The site considered here, on pyridoxine 5'-phosphate synthase from Terasakiella pusilla, mixes aliphatic, aromatic and charged side chains across helices and neighbouring loops. A binder must cover the nonpolar surface closely while leaving the polar groups either a partner or access to water. The binder here is a nanobody, numbered sequentially along its chain. All structures are computed, and every statement about binding is a prediction from a modelled interface, not a measurement.

Target sequence: MTALSININKIALLRNQRENDVIDLADYAVQALEAGADGITVHPRPDERHVRFDDLSVLAEVIKTYRQKRSVELNVEGYPSEAFLEHVLKIAPDQVTLVPDPPEAKTSEFGWNVAQNAAFLTEVIGRLKAHGCRVSLFLDPDSSQLSPAAEVGADCVELHTGDFAQAYVQGRAQDEVHRYVQVALLARSYGLKVNAGHDLNKSNLKFLTSHIPWLHEVSIGHALIADCLSMGMVNCVRAYKGKMRRSMIQAAKSA

Starting nanobody: QVQLQESGGGLVQAGGSLRLSCAASGTISSINIMGWYRQAPGKERELVAGILSSGFTAYADSVKGRFTISRDNAKNTVYLQMNSLKPEDTAVYYCAVEQFDEENPDEVKKYWGQGTQVTVSS

Co-folded model of the target and the binder:
């Protein structure tokens, strides 16, 4: 079954709005894991507007402690600057998701041009894997970067699901999901695991996972945290896991 | 235990067509991928086309528009229709089946055929 990773950036954002102890980022991470989440995802950016680099050691300790109960993971996302790598190599999270961050880009909006960055990514991935990290590359949902991703030594690709999420709202999910299925099939043929993230929510997650049964992991942030405002973290994570279980039952019936 | 039997290879002139078949015997899971790979001399094996048990397909860029994959679930048989063949399509073509455990999709059993030669002459 597809792993659920909780992106807690938005909780860290809220924590940063006041200098007090009302919001404990580690406590919410523990709640998510206790509710059945398979991991925690964070994206420390250079300006530290939500997750800060100092949060990484706290969350790594949460994961290390909780892993004594069951298999759970820490995933750290970011552009592989030397500053980012220094923090990540010390922490050695279970997974690192590399995102492009050129000066003209609006960050996380676009996937890597892997072929154009092959030498750089090969070197970075080599360093991360030598420290025990599984490496995922953030990609647009098109096949052109899959062979390059495998060649540079990536373990996974994470497909940008923003276009799918928009198509779902517009009633075009069936047509758009076909694009993701094709890319996911090809990725698998290269030995790449397929992750997904960006704008996923309870409803579109069930649809996506029912069409891609081999999907390895989803990382969900904004919509899940918004749902937590009315449900609480524990009930919310359980609801998302429930949607994923039902999608697997539906996929088996369709096969 | 899945066994795969390919057929339909041969020698053909450039621009011609061939149809490959692969019959699978044994127990096949409800969630599976059937596909065709090829390996030219001195090159690595590469995906040509895949088809999910749901009927969704994917193609290598080099064959899109020329090759069509299909399956007959009642016969557990996958087909590759190869049109507009080029000399660079010359390879041994292998049938493959990947089976998924519904509870752990990372535990995949992959089975290969023995291969069938396709030779495209100029």
């Amino acid at each position: 079954m597809t792993a659920l990773s909780i992106n807690i950036n938005k909780i860290a954002l809220l924590r940063n709005q006041r200098e007090n102890d009302v919001i404990d980022l580690a406590d919410y991470a523990v709640q998510a894991l206790e509710a059945g989440a398979d991991g925690i995802t964070v994206h420390p950016r250079p300006d530290e507007r939500h997750v800060r680099f100092d949060d990484l050691s706290v969350l790594a300790e949460v994961i290390k402690t909780y892993r004594q109960k069951r298999s759970v993971e820490l995933n750290v996302e970011g552009y592989p600057s030397e500053a980012f790598l220094e923090h990540v190599l010390k922490i050695a999270p279970d997974q690192v998701t590399l995102v492009p961050d050129p000066p003209e880009a609006k960050t996380s909006e676009f996937g890597w041009n892997v072929a154009q960055n092959a030498a750089f990514l090969t070197e970075v991935i080599g360093r991360l894997k030598a420290h025990g990290c599984r490496v995922s590359l953030f990609l647009d949902p098109d096949s052109s970067q899959l062979s390059p991703a495998a060649e540079v030594g990536a373990d996974c690709v994470e497909l940008h699901t923003g276009d799918f999420a928009q198509a779902y709202v517009q009633g075009r999910a069936q047509d758009e999901v076909h694009r993701y299925v094709q890319v996911a099939l090809l990725a698998r043929s290269y030995g790449l695991k397929v992750n997904a993230g960006h704008d996923l929510n309870k409803s579109n997650l069930k649809f996506l996972t029912s069409h891609i049964p081999w999907l390895h992991e989803v990382s969900i942030g904004h919509a899940l945290i918004a749902d937590c405002l009315s449900m609480g973290m524990v009930n919310c994570v359980r609801a998302y896991k429930g949607k994923m279980r039902r999608s697997m039952i539906q996929a088996a019936k369709s096969a | 235990q899945v066994q795969l039997q390919e057929s339909g290879g041969g020698l053909v002139q450039a621009g011609g067509s061939l149809r490959l078949s692969c019959a699978a015997s044994g127990t096949i899971s409800s969630i599976n991928i059937m596909g065709w790979y090829r390996q030219a001399p001195g090159k690595e094996r590469e995906l040509v086309a895949g088809i999910l048990s749901s009927g969704f397909t994917a193609y290598a860029d080099s064959v899109k528009g020329r090759f069509t994959i299909s399956r007959d679930n009642a016969k557990n048989t996958v087909y590759l229709q190869m049109n507009s063949l080029k000399p660079e399509d010359t390879a041994v073509y292998y049938c493959a089946v990947e089976q998924f455990d519904e509870e752990n999709p990372d535990e995949v059993k992959k089975y290969w055929g023995q291969g069938t030669q396709v030779t495209v002459s100029s």

## Design 1: I33T

Carrying I33T, the binder is predicted to attach less firmly than the starting design. Ile33, in CDR1, rests against the target's Leu185, which threonine only grazes. The shorter, more polar side chain probably covers this leucine less well.

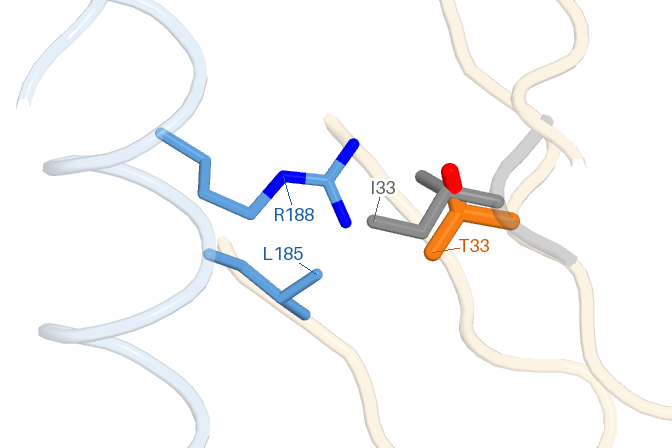
I33T near target Leu185 and Arg188, with the old side chain gray, the new one orange and target residues blue. Dashes in these pictures mark polar contacts in a single prediction; the text counts only contacts that most of the models share.

## Design 2: E98D+Q99L+D106S

Predicted affinity for the E98D+Q99L+D106S variant goes up, making it the running best. Within CDR3, the shorter Asp98 keeps the salt bridge that glutamate makes with the target's Arg188. Position 99 has no lasting contact before or after, and Ser106 gives up the aspartate's hydrogen bond to target His216. These contacts do not explain the gain, and no single replacement can be credited.

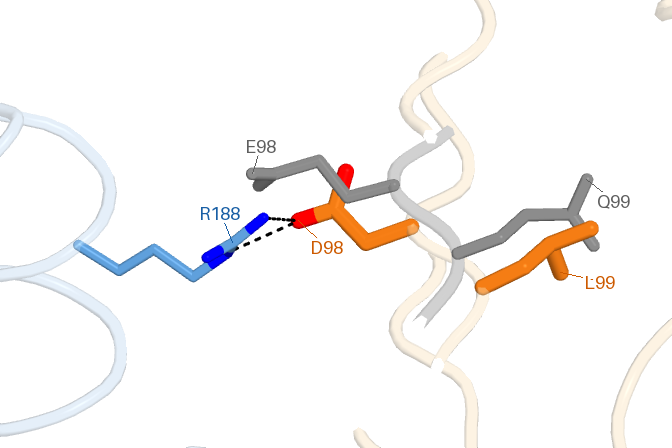
E98D and Q99L, with target Arg188.

## Design 3: K109N

For K109N, predicted binding is essentially unchanged, and the running best stays. Neither lysine nor asparagine at this CDR3 position holds a contact with the target, consistent with the neutral result.

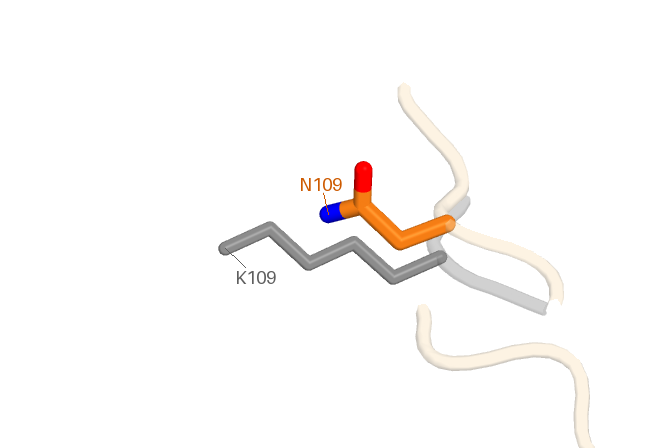
K109N, with no target residue close enough to be drawn.

## Design 4: L52K+S53T

With L52K+S53T, the binder is expected to attach far less firmly. In the running best, these CDR2 residues lie against the target, Leu52 on Trp214 and Ser53 on Ala255. The variant cannot be placed reliably, so its contacts are unknown. Burying a lysine charge may be costly, although the threonine may also contribute.

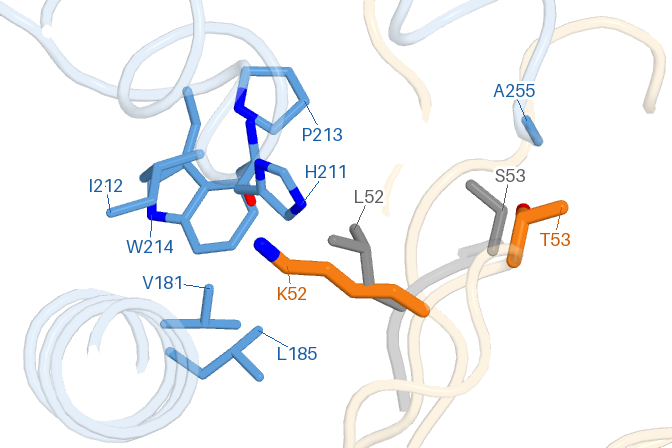
L52K+S53T laid onto the earlier design's pose, near target Leu185, Trp214 and Ala255.

## Design 5: I33Y+F56L+V108W

Predicted affinity for I33Y+F56L+V108W falls sharply. In the running best, Ile33 meets target Leu185 and Trp214, Phe56 in CDR2 covers His178, Val181 and His211, and Val108 in CDR3 leans on Arg188. No dependable binding geometry emerges for the variant. Crowding by the new rings and loss of the phenylalanine's broad face are both plausible causes.

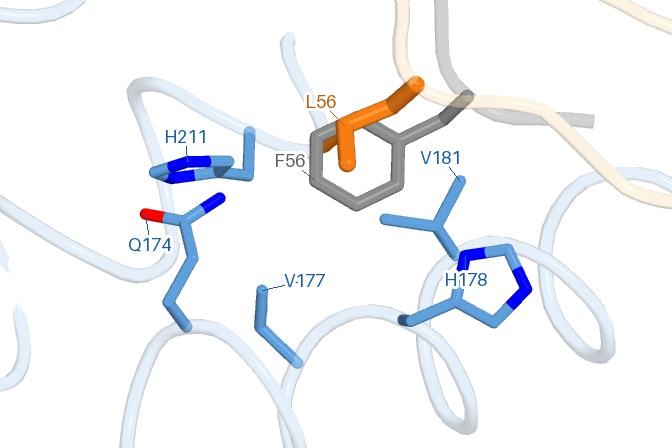
F56L, with target His178, Val181 and His211.

## Design 6: I33F+T57Y+N104F

The I33F+T57Y+N104F variant is predicted to bind much more weakly than the running best. Besides removing Ile33, it replaces Thr57 in CDR2, which brushes target His178, Gln182 and Leu185, and Asn104 in CDR3, which brushes Met1. The modelled placement is again uncertain. The added aromatic bulk may not fit, but the responsible position cannot be identified.

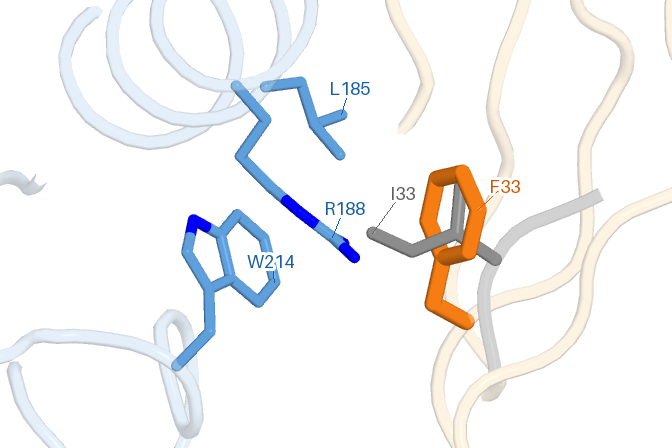
I33F, with target Leu185, Arg188 and Trp214.

## Design 7: S53T

Carrying S53T alone, the binder is predicted to hold less firmly. Threonine touches the target's Ala255 just as serine does, so the contacts offer no explanation. The loss is smaller than in design 4, suggesting that L52K adds to the damage there.

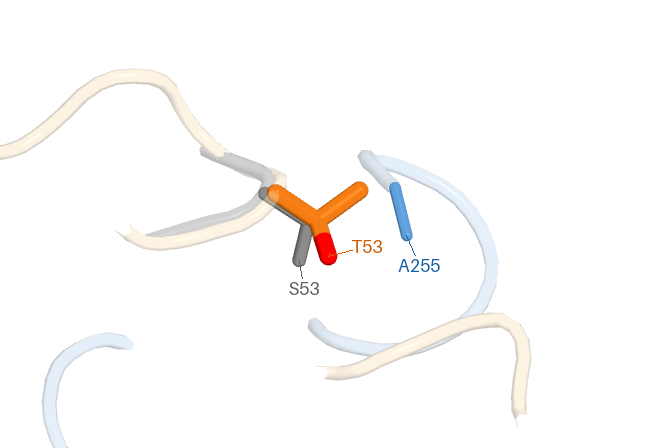
S53T, with target Ala255.

## Design 8: S53T+F56G

Computed affinity for S53T+F56G goes down. Thr53 still meets target Ala255, but glycine abandons the phenylalanine's contacts with His178 and His211 and only skims Val181 and Leu185. Removing the ring probably leaves this patch uncovered, though S53T is unfavourable by itself and could account for the decline.

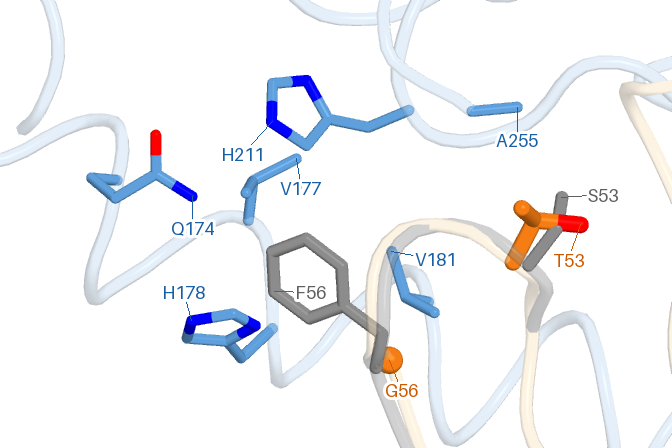
F56G and S53T, with target His178, Val181, His211 and Ala255.

## Design 9: F56Q

With F56Q, predicted binding weakens relative to the running best. Glutamine retains contact with the target's Val181 but loses His178 and His211. This isolated replacement suggests that a flat aromatic ring spans the valine and histidines better than a flexible, polar side chain.

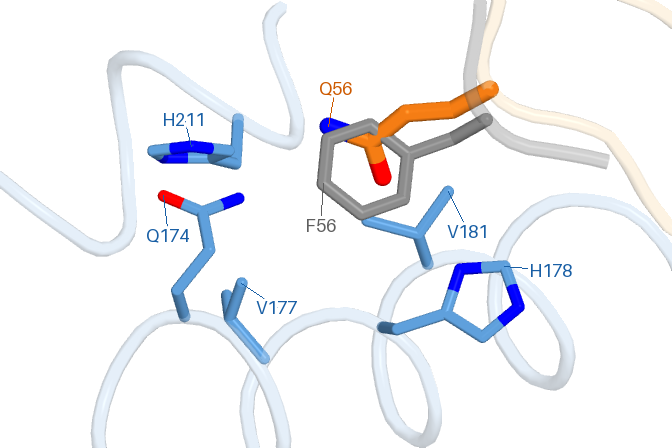
F56Q, with target His178, Val181 and His211.

## Design 10: I33L+L52A+D98N

Bearing I33L+L52A+D98N, the binder is expected to attach far less firmly. The replacements reshape the side chain against target Leu185, shorten the one against Trp214, and remove the charge paired with Arg188. The model finds no convincing arrangement for the complex, and any of these changes could be responsible.

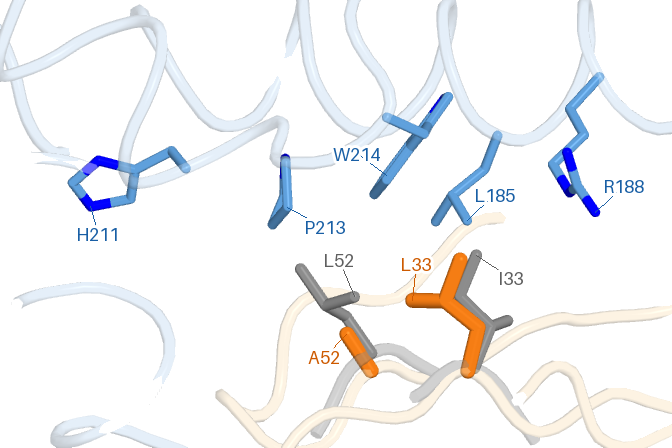
I33L and L52A laid onto the earlier design's pose, near target Leu185, Arg188 and Trp214.

## Design 11: I33T+L52I+T57V

Predicted affinity for I33T+L52I+T57V drops steeply, and its position on the target is unresolved. I33T is already unfavourable alone. The larger loss here may reflect isoleucine's branching near the backbone, which could alter the fit against target Trp214, or valine's lack of a hydroxyl beside Gln182.

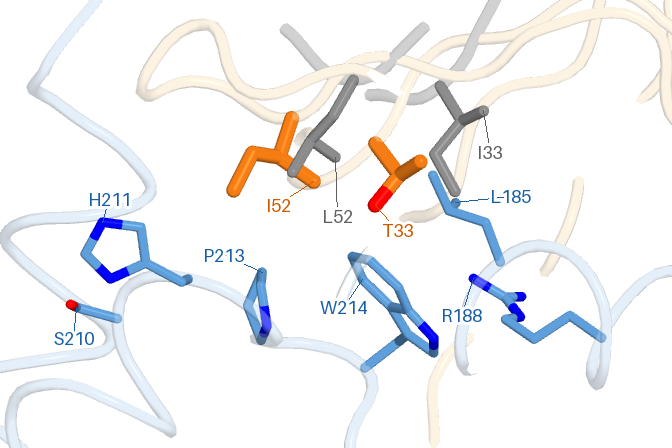
L52I and I33T, with target Leu185, Pro213 and Trp214.

## Design 12: S54Y+T57Q

For S54Y+T57Q, predicted binding is weaker than for the running best. Where Ser54 in CDR2 only grazes target Ser254, tyrosine lies against Ser254 and Ala255 and hydrogen-bonds to the His211 backbone. Gln57 remains in light contact with Gln182 and Leu185 but loses His178. The contacts do not readily explain the decline, a reminder that added interactions need not improve a design.

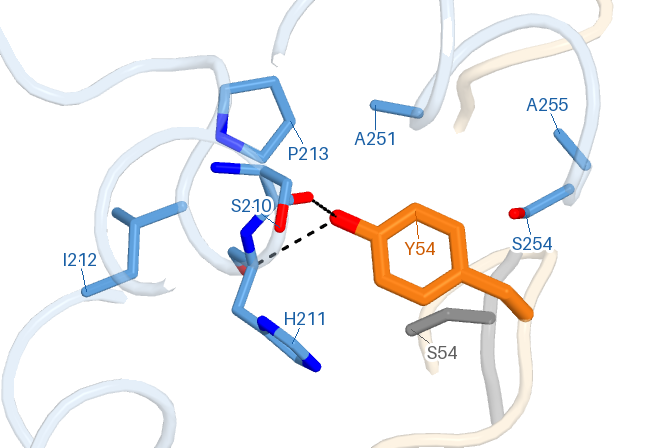
S54Y, with target His211, Ser254 and Ala255.

## Design 13: G50T+F100L

Carrying G50T+F100L, the binder is predicted to attach more firmly, and this becomes the running best. Gly50 in CDR2 has no lasting contact, whereas threonine reaches the target's Leu185, which binder Leu52 now meets too. In CDR3, Leu100 keeps the phenylalanine's contact with Trp214 and exchanges Arg188 for Pro213. Fuller coverage of nonpolar surface is a likely reason, though the two contributions cannot be separated.

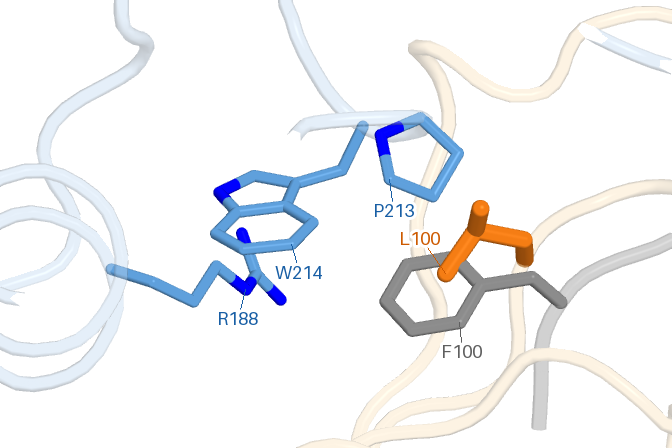
F100L, with target Arg188, Pro213 and Trp214.

## Design 14: S30V+A58L

Predicted affinity for S30V+A58L stays about the same, and the pair is not carried forward. Val30 in CDR1 skims target Ala252 and Ala255 as serine does, and Leu58 in CDR2 meets Leu185 and Leu186 as alanine does. Elsewhere, binder Phe56 trades His211 for Gln182 and Leu185, Pro105 gains a backbone hydrogen bond with Met1, and Leu100 loses Pro213. These shifts may cancel.

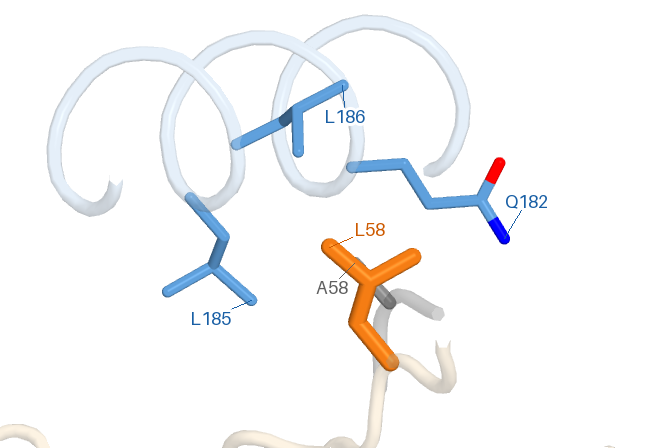
A58L, with target Gln182, Leu185 and Leu186.

## Design 15: K109N

With K109N on the present background, predicted binding improves, giving a new running best. Unlike lysine, Asn109 lightly touches the target's Arg188. Binder Pro105 gains a backbone hydrogen bond to Arg188 and contact with Pro213, and Ser106 hydrogen-bonds to His216, while framework Tyr37 loses Ser189. Removing a positive charge near the arginine may help CDR3 settle. Since the same replacement is neutral in design 3, any benefit appears to depend on G50T+F100L.

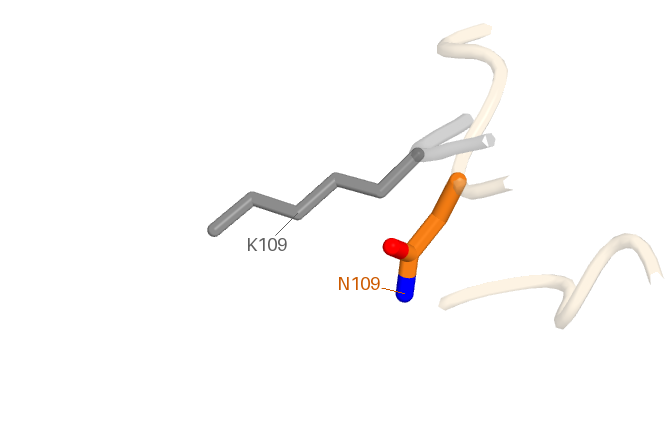
K109N, with no target residue near enough to be drawn.

## Design 16: D98S

Carrying D98S, the binder is predicted to attach far less firmly. Serine loses the salt bridge to target Arg188 and makes no lasting contact in its place. Binder Ile31 also leaves Pro213, and Glu107 loses its salt bridge with Lys193. The acid at position 98 therefore seems to hold more of the interface in place than its own contact.

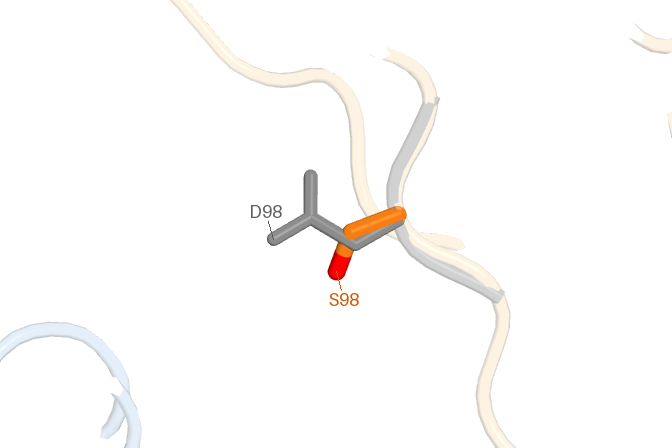
D98S, with the old binder laid onto the new pose and no target residue close enough to be drawn.

## What the site asks of a binder

The best design overall is design 15, which carries G50T+E98D+Q99L+F100L+D106S+K109N. It has a confidently modelled interface and is predicted to bind far better than the starting nanobody.

Final sequence: QVQLQESGGGLVQAGGSLRLSCAASGTISSINIMGWYRQAPGKERELVATILSSGFTAYADSVKGRFTISRDNAKNTVYLQMNSLKPEDTAVYYCAVDLLDEENPSEVNKYWGQGTQVTVSS

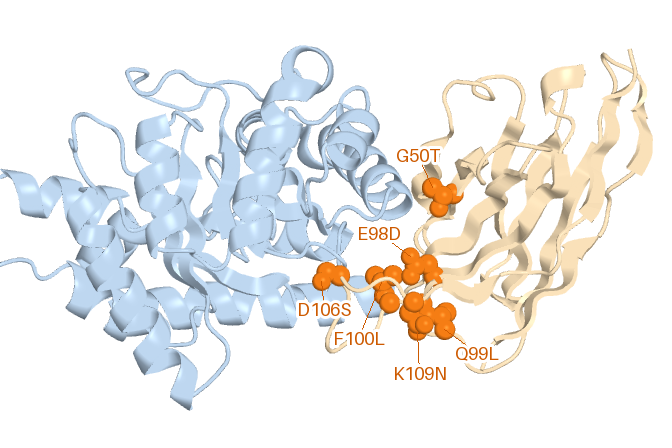
The final complex, with the target pale blue, the binder pale orange and side chains that differ from the start as orange spheres.

The predictions favour an acid at binder position 98 facing the target's Arg188, alongside close aliphatic coverage of Leu185, Pro213 and Trp214. Ile31, Ile33, Thr50, Leu52 and Leu100 supply that coverage, although Thr50 and Leu100 are tested only together and Ile31 is never varied. Position 56 appears to suit an aromatic ring across His178, Val181 and His211, and position 53 prefers serine to threonine. The CDR3 stretch from Glu102 to Glu107 adds polar bonds to target Met1, Arg188, Lys193 and His216, and in this setting a neutral Asn109 is favoured over lysine.

The predictions argue against removing the charge at 98 or the ring at 56. Every variant that alters Ile33, Leu52 or Thr57 also fares worse, even with conservative replacements, though only Ile33 is tested alone. Added hydrophobic bulk is no general remedy: it brings no predicted gain at positions 30 and 58, and every design that introduces a new aromatic ring is predicted to bind more weakly.